# Reading a Binder Against HpaR, One Substitution at a Time

The surface that this binder covers is mostly helical, with one loop at its edge. It mixes greasy patches with acidic side chains, so it offers both something to bury and something to pair with. It belongs to HpaR, the homoprotocatechuate degradation operon regulator from Burkholderiales, and the sequence used here may be one domain of it.

Target sequence: MIQHDITPALETSRSFARSLPMALLKAREAVMVRFRPSLRAHGLTEQQWRVLRIMWVADKRLRPMELSQLTFISMPSLSRLLKTLEGRLLIKRGRHVADLRGSEFALTPAGQEMVAQIVPHFETIYTEIEEQLGSAESEQLFRILEHVVQSLGLPGEDELGQD

The binder is a minibinder of 66 residues.

Starting design: MEELTALYLVAARLSTGAVEEAEGYALLDELRASKDPMVRRFWEREAHSPKRREIFRRYYEARGLQ

This is the structural model for those sequences.
Amino acid sequence: MIQHDITPALETSRSFARSLPMALLKAREAVMVRFRPSLRAHGLTEQQWRVLRIMWVADKRLRPMELSQLTFISMPSLSRLLKTLEGRLLIKRGRHVADLRGSEFALTPAGQEMVAQIVPHFETIYTEIEEQLGSAESEQLFRILEHVVQSLGLPGEDELGQD
Amino acid sequence: MEELTALYLVAARLSTGAVEEAEGYALLDELRASKDPMVRRFWEREAHSPKRREIFRRYYEARGLQ
Repeated sequence: MIQHDITPALETSRSFARSLPMALLKAREAVMVRFRPSLRAHGLTEQQWRVLRIMWVADKRLRPMELSQLTFISMPSLSRLLKTLEGRLLIKRGRHVADLRGSEFALTPAGQEMVAQIVPHFETIYTEIEEQLGSAESEQLFRILEHVVQSLGLPGEDELGQD
Repeated sequence: MEELTALYLVAARLSTGAVEEAEGYALLDELRASKDPMVRRFWEREAHSPKRREIFRRYYEARGLQ
């Protein structure tokens, strides 16, 4: 059995056993599965929700470039999302803009009320997640994730993936 | 949950003008007295927020809170 020395190395290989992108993807999926029923009930995708939530927090008109940076959604994907949300009357375009890059968007009253109805359900889910993880463990996780971003940097607008 | 939802809806309606300012503020006063843990957590987070929504900033000013 001449493969004995190789087998343990393969089983402990970083690329084979511990992939950081896969670990983050799995953790994200475990978290996101808890939010999807609420989003589905309101006919929203995760990215659509991310846009609406960011606009609600900002409480002002935002340009597409600002939204792209705040949501981490690429400009091509964001443009499609904004058209869809505008068609649903959840956001509205500012008047008198020279081009799309100069456009500004804000929540409509219907958009504001939709966010207001969803957020309380999400707060409950966040609390349940914290309880299952443990408060200390949750804080440590956030600190580590912040460290990852600070160490590796955030993507530029041209580096955002499509979704 | 019911009170937290009411809190978010009052905030939205104050922002759009769908509720009179005095009525909206009175509802916020009641919600600031809430014993609901989720509502208490909301107000604690608002007190330490580096950036507050405009309607809460105006409410706090009207009530002399900070």

On the target, the nonpolar part of the site includes W56, P109, A116, V119 and P120. The acidic part includes D59, which sits in the loop, together with E113, E123 and E130. The starting binder meets this surface with its first residue, helix 1, helix 3 and the beginning of helix 4.

Nothing here is measured: the structures are modelled, and every verdict on binding is a prediction drawn from a computed interface score.

Each trial changes the best design so far. Pause after each problem and commit to a guess.

## 1. Trial 1: M38->R/L65->R

Problem: Two nonpolar binder residues become arginine, M38 in helix 3 and L65 in the loop near the chain's end. Does added positive charge help against a partly acidic surface?

Solution: The pair scores below the starting design, which remains the best design so far. Before the change, the binder's M38 lies against the target's E123, while L65 has no steady contact with the target. The model does not place the new version reliably, so the contacts of either arginine are unknown. Opposite charge near E123 is evidently not enough to rescue the pair, and the trial cannot say which substitution does the harm.

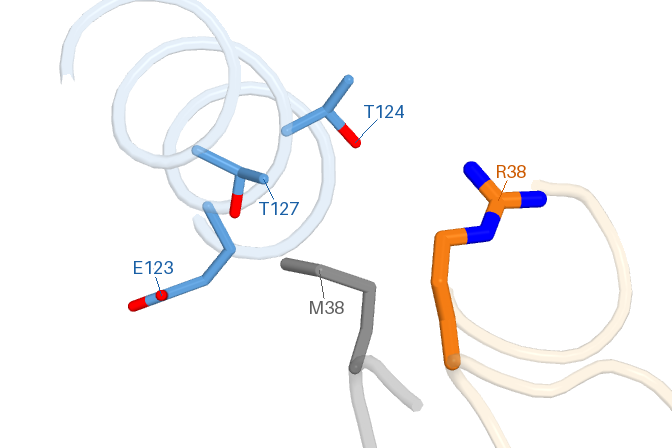
Close-up of M38->R, with the old side chain in gray, the new one in orange and the target's E123, T124 and T127 in blue. In every panel, a dashed line is a polar contact in that particular model; the text follows the consensus of the predictions, so the two can differ.

## 2. Trial 2: Y8->V/R45->M

Problem: In helix 1, Y8 gives up its aromatic ring for a small valine. In helix 3, R45 gives up its charge for methionine. Can the interface spare both?

Solution: It is expected to be a weaker binder, and neither substitution is kept. The original Y8 reaches four target residues, W56, A116, V119 and P120, and R45 forms a salt bridge with the target's E123. Valine is too small to cover as much as tyrosine, and methionine cannot form a salt bridge, which probably accounts for the drop. How the loss divides between them stays open, since the new pose is uncertain.

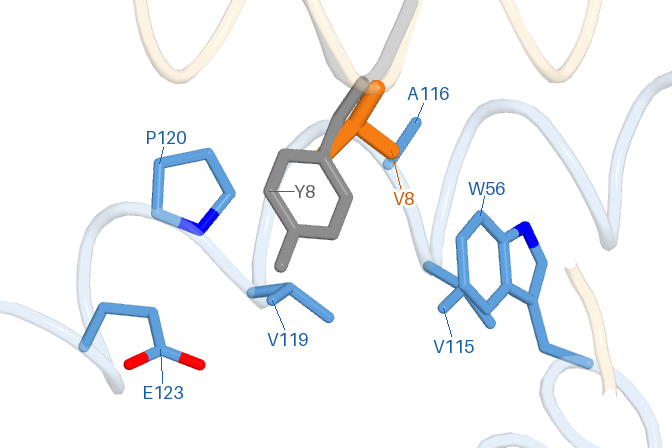
Close-up of Y8->V, laid onto the earlier design's pose, with the target's W56, V115, A116, V119, P120 and E123.

## 3. Trial 3: T16->V/M38->Q

Problem: T16, in helix 1, becomes valine, which is similar in size but has no hydroxyl group. M38 changes again, this time to the polar but uncharged glutamine. Is this gentler than arginine?

Solution: Gentler or not, the result again scores below the best design so far, which stands. T16 starts out against the target's P109 and Q112, and M38 against E123. No trustworthy pose shows what replaces those contacts. One inference fits both trials at position 38: a polar side chain may serve less well there than methionine. Each time, though, a second substitution came along, so the point is unproven.

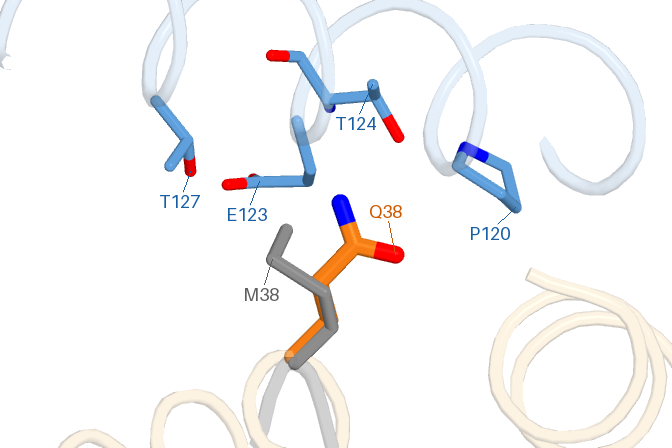
Close-up of M38->Q, laid onto the earlier design's pose, with the target's P120, E123, T124 and T127.

## 4. Trial 4: L4->E/E54->N

Problem: Near the start of helix 1, nonpolar L4 becomes an acid. In helix 4, the acid E54 becomes neutral asparagine. What does moving negative charge around do here?

Solution: The prediction is a weaker binder, and both substitutions are dropped. L4 had been resting on the target's P120 and E123, so a glutamate there would put like charge near E123, a likely source of trouble. E54 contributes a hydrogen bond to the target's D59 through its backbone, which asparagine also has, so the side chain swap need not remove it. The pose is too unsure to check, and the two effects remain tangled.

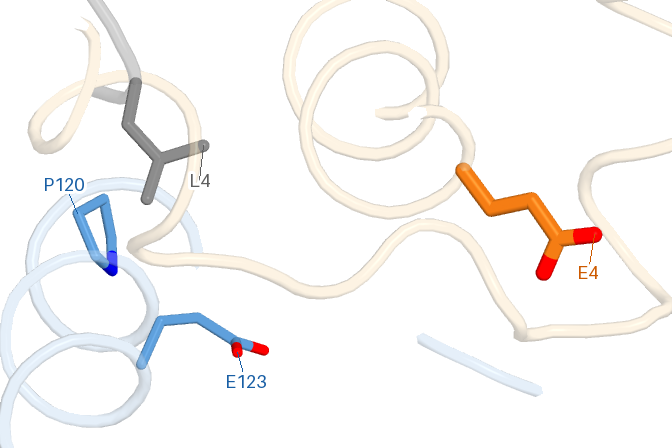
Close-up of L4->E, laid onto the earlier design's pose, with the target's P120 and E123.

## 5. Trial 5: R53->V

Problem: Now a single substitution. R53, in helix 4, trades a long, charged side chain for a short, nonpolar one. How much rests on it?

Solution: Enough that the variant scores below the best design so far, which is left unchanged. In that design R53 lies along the target's W56 and D59, forms a salt bridge with D59 and shares a hydrogen bond with Q112. Valine can form neither of those polar links, which plausibly explains the loss. Where V53 ends up is not something the model can settle.

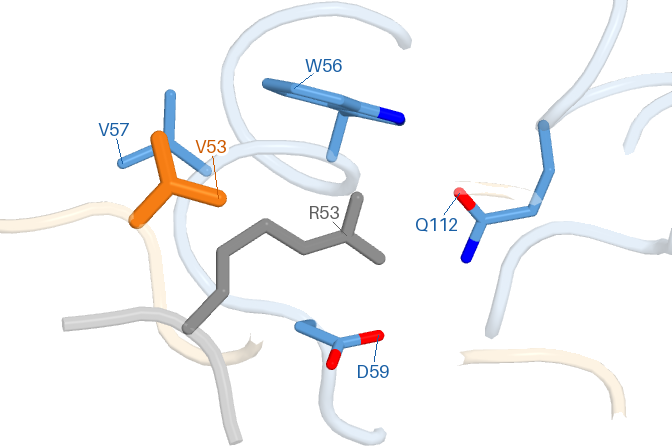
Close-up of R53->V, with the target's W56, V57, D59 and Q112.

## 6. Trial 6: A12->G

Problem: A12 in helix 1 loses its only side chain carbon and becomes glycine. Can so small a change matter?

Solution: It can, by this prediction: the glycine version is expected to be a weaker binder and goes no further. A12 touches the target's Q112, a modest contact. Glycine has no side chain to offer and also tends to loosen helices, so either effect could be at work. With no dependable pose for the variant, the contacts cannot choose between them.

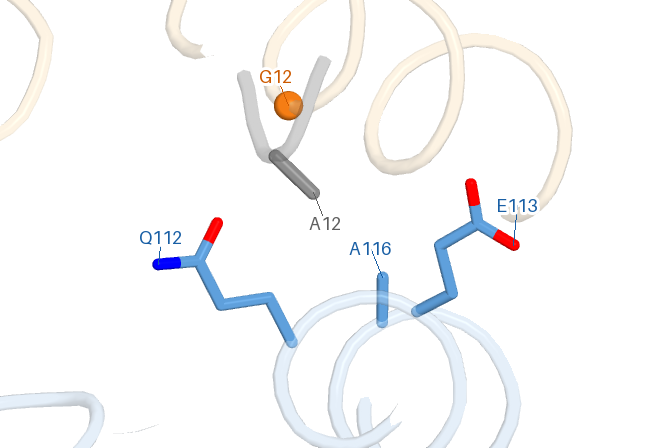
Close-up of A12->G, with the target's Q112, E113 and A116.

## 7. Trial 7: A11->L/S15->H

Problem: Two neighbours in helix 1 grow larger. A11 becomes leucine and S15 becomes histidine. Is there room, and is there any use for the extra bulk?

Solution: The pair scores above the best design so far and takes its place, so L11 and H15 are carried forward. Position 11 has no steady contact with the target before or after. S15 has only a marginal touch on the target's Q112, whereas H15 forms a hydrogen bond with D59. Histidine's longer polar side chain offers a reasonable explanation, but leucine was never tested apart from it, so the credit is shared.

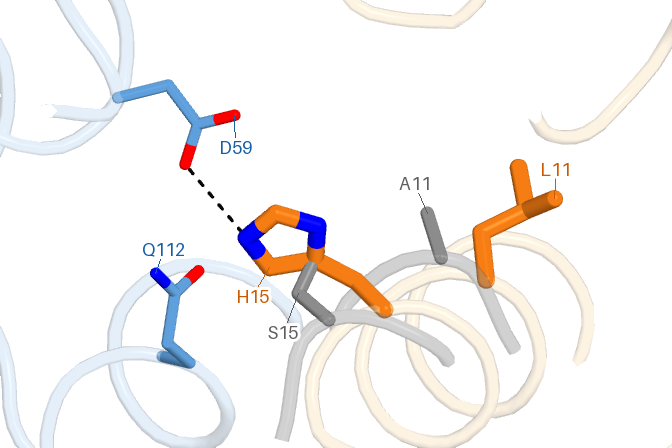
Close-up of S15->H and A11->L, with the target's D59 and Q112.

## 8. Trial 8: T5->L

Problem: T5, near the start of helix 1, becomes leucine. The target has a proline nearby. Does a greasier side chain suit it?

Solution: Not in this design: the variant scores far below the best design so far and is set aside. T5 rests on the target's P120, which would seem to welcome leucine. The model finds no reliable pose for the new version, and the known contacts do not explain so large a fall.

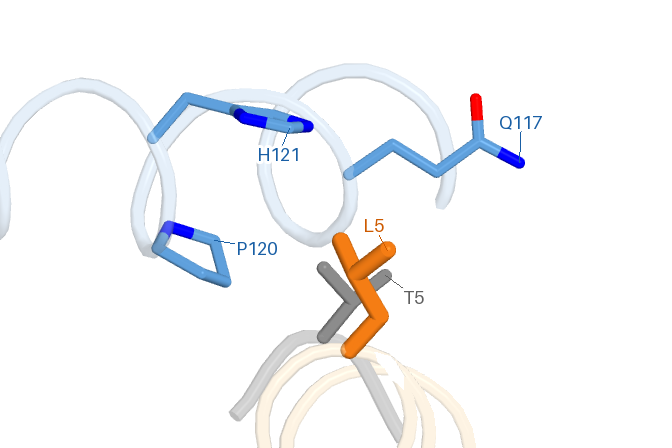
Close-up of T5->L, with the target's Q117, P120 and H121.

## 9. Trial 9: E44->A

Problem: E44, in helix 3, loses its negative charge and becomes alanine. Would a target with several acids of its own notice?

Solution: Hardly. The score is about level with the best design so far, which continues unaltered. Position 44 makes no steady contact with the target as glutamate or as alanine, so an even result is what one would expect.

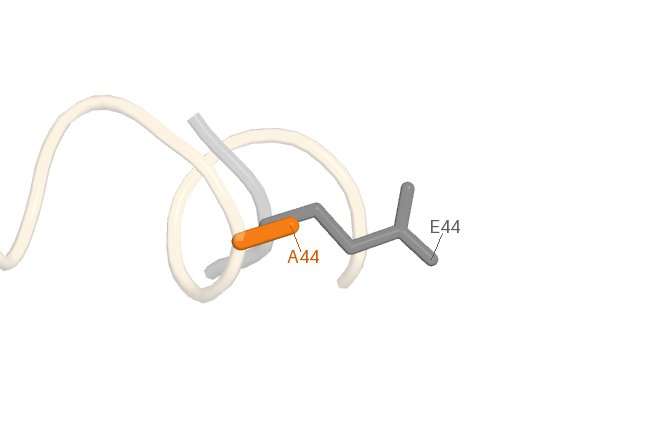
Close-up of E44->A, where no target residue is close enough to be drawn.

## 10. Trial 10: R52->F

Problem: In the loop before helix 4, R52 becomes phenylalanine. Charge is exchanged for an aromatic ring. Which does this spot prefer?

Solution: The ring, it appears. The variant is expected to be a stronger binder, and F52 joins the best design so far. Both side chains lie against the same target residue, W56, so what changes is the quality of the contact, not its address. A nonpolar aromatic side chain is probably the better match for tryptophan.

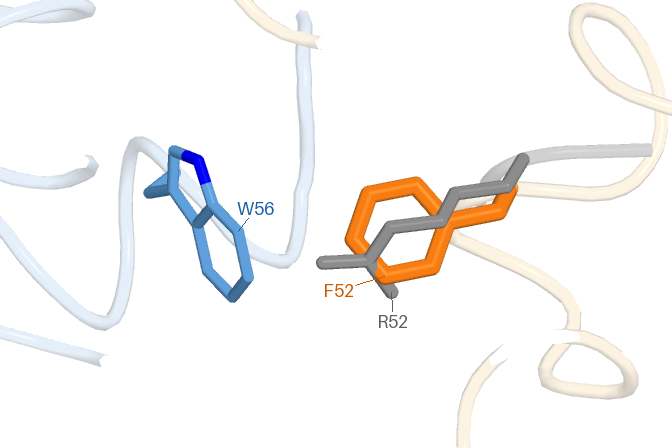
Close-up of R52->F, with the target's W56.

## 11. Trial 11: R13->L

Problem: R13, in the middle of helix 1, becomes leucine. It keeps some bulk and loses its charge. Is bulk enough?

Solution: Far from it: the variant scores far below the best design so far, and R13 stays. This arginine lies against the target's E113 and forms a salt bridge with it. Leucine cannot answer that negative charge, the likeliest reason for the drop, although its own pose is not resolved.

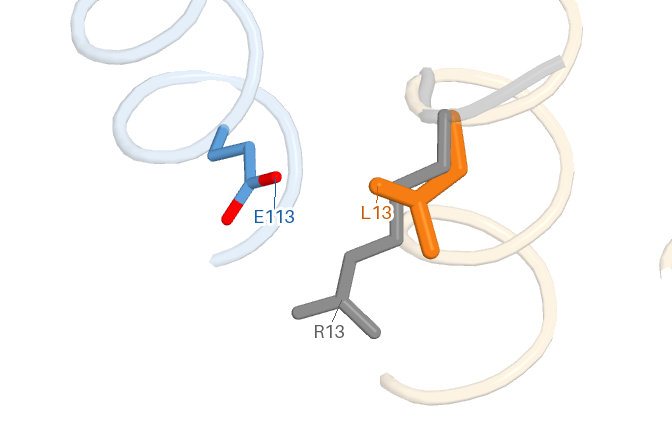
Close-up of R13->L, laid onto the earlier design's pose, with the target's E113.

## 12. Trial 12: T5->L

Problem: Here is T5->L once more, but the best design so far now carries F52. Should the answer be the same?

Solution: It is not. This time the score is about the same as that of the best design so far, which still keeps T5. Now the leucine can be placed: it touches the target's Q117 as well as P120, while M1 of the binder loses its contact with T124. A gain offset by a loss may explain the level result. Why the earlier background suffers so much more is not visible in the contacts.

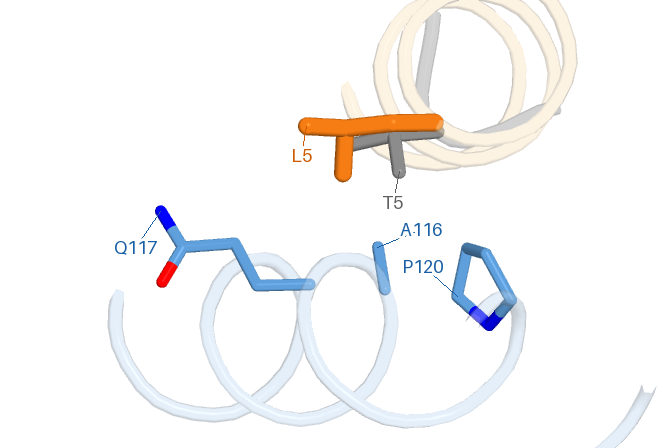
Close-up of T5->L, with the target's A116, Q117 and P120.

## 13. Trial 13: R13->I

Problem: Position 13 again, now with isoleucine, a nonpolar side chain of a different shape. Was leucine merely the wrong shape?

Solution: Shape does not seem to be the issue, because isoleucine also scores far below the best design so far. R13 is retained with its salt bridge to the target's E113. Both nonpolar replacements lack the positive charge, and that shared lack is the simplest inference. The model gives no firm position for I13.

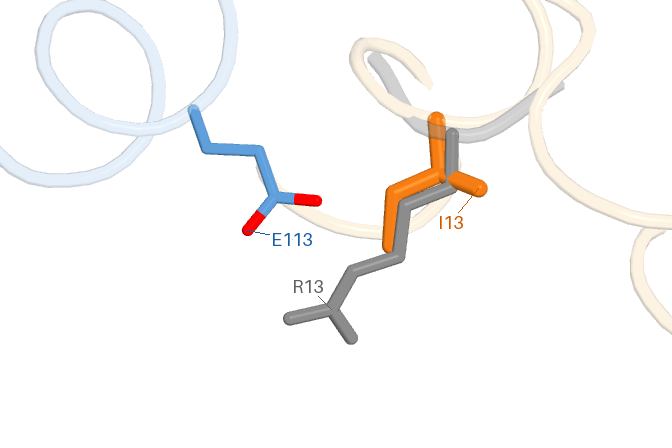
Close-up of R13->I, laid onto the earlier design's pose, with the target's E113.

## 14. Trial 14: L65->A

Problem: L65, close to the end of the chain, shrinks to alanine. Does the interface feel it?

Solution: There is no real difference in score, and the best design so far keeps its leucine. Neither side chain makes steady contact with the target, which fits a neutral outcome.

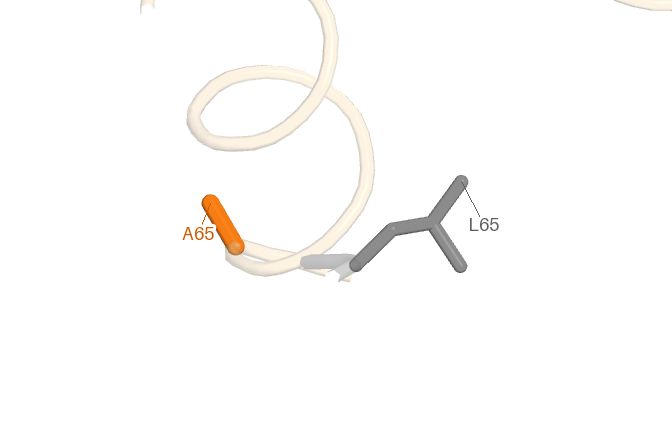
Close-up of L65->A, with the old binder laid onto the new pose and no target residue close enough to be drawn.

## 15. Trial 15: R41->Q/K51->F

Problem: Two positive charges go at once. R41 in helix 3 becomes glutamine, and K51, in the loop beside F52, becomes phenylalanine. Might a second ring near W56 repay the cost?

Solution: It does not, as the pair scores far below the best design so far and is discarded. R41 has a hydrogen bond to the target's T127 and a salt bridge with E130. The side chain of K51 has a hydrogen bond to the backbone of W56 and also lies against that residue. Losing two positive charges beside an acidic surface is a plausible cause, but the trial does not separate them, and the new pose is unreliable.

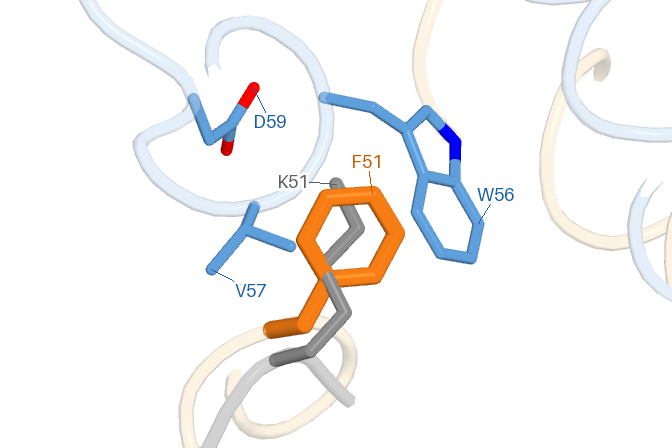
Close-up of K51->F, with the target's W56, V57 and D59.

## 16. Trial 16: F42->S

Problem: F42, in helix 3, has its large aromatic ring replaced by serine's small polar group. Is that a sacrifice?

Solution: On the contrary, the variant scores far above the best design so far and replaces it. F42 makes no steady contact with the target, and S42 only grazes E123, so the direct contacts do not account for the size of the gain. The changes lie elsewhere in the binder: A12 now meets W56, R45 forms a salt bridge with E123, K51 reaches D59, and E46 no longer holds its like charge close to E123. In exchange, Y8 leaves W56 and R41 loses its salt bridge with E130. Perhaps the smaller side chain lets the binder settle differently.

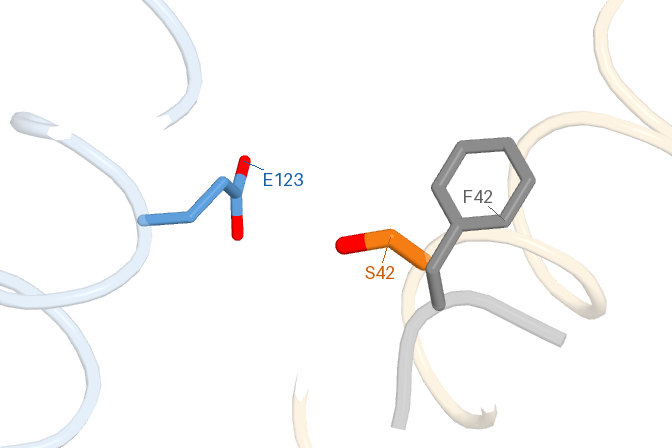
Close-up of F42->S, with the target's E123.

## The best design overall

The best design is the one from trial 16, carrying A11->L/S15->H, R52->F and F42->S. It is predicted to bind far better than the starting design, and its modelled interface is confident.

Final design: MEELTALYLVLARLHTGAVEEAEGYALLDELRASKDPMVRRSWEREAHSPKFREIFRRYYEARGLQ

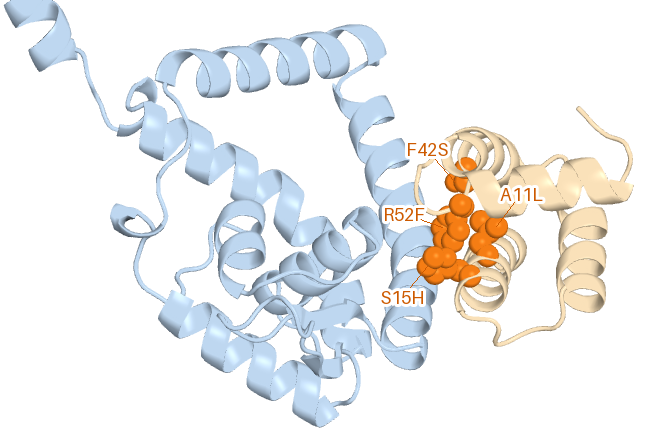
The whole final complex, with the target in pale blue, the binder in pale orange and the side chains that differ from the start as orange spheres.

## What this target wants from a binder

The clearest lesson is charge at position 13. The predictions favor a positive side chain facing the target's E113, and both nonpolar replacements, each tested alone, fall far behind. Positive charge also seems useful at R45, opposite E123, and at R41 and K51, though those positions were changed only in pairs.

Around W56 and D59, the predictions favor an aromatic side chain at position 52, with polar partners for D59. R53 fills that polar role in the starting design, where valine costs it. In the final model H15 and K51 do so instead, and K51 also bonds to the backbone of W56 and to Q112.

Along P120 and its neighbours, nonpolar cover from L4 and Y8 looks right, and an acid near E123 looks unwise, with the caution that both positions were tested alongside others. M38 probably belongs with them. T16 sits against P109 and Q112, but its own worth is unproven. Position 12 favors alanine over glycine, while leucine at position 5 ranges from harmful to neutral depending on the rest of the design.

Finally, residues away from the target are not all alike. E44->A and L65->A change little, yet F42->S brings a large predicted gain. What to avoid, then, is removing a charge that has a partner, placing an acid beside the target's acids, and assuming that a side chain without contacts has no influence.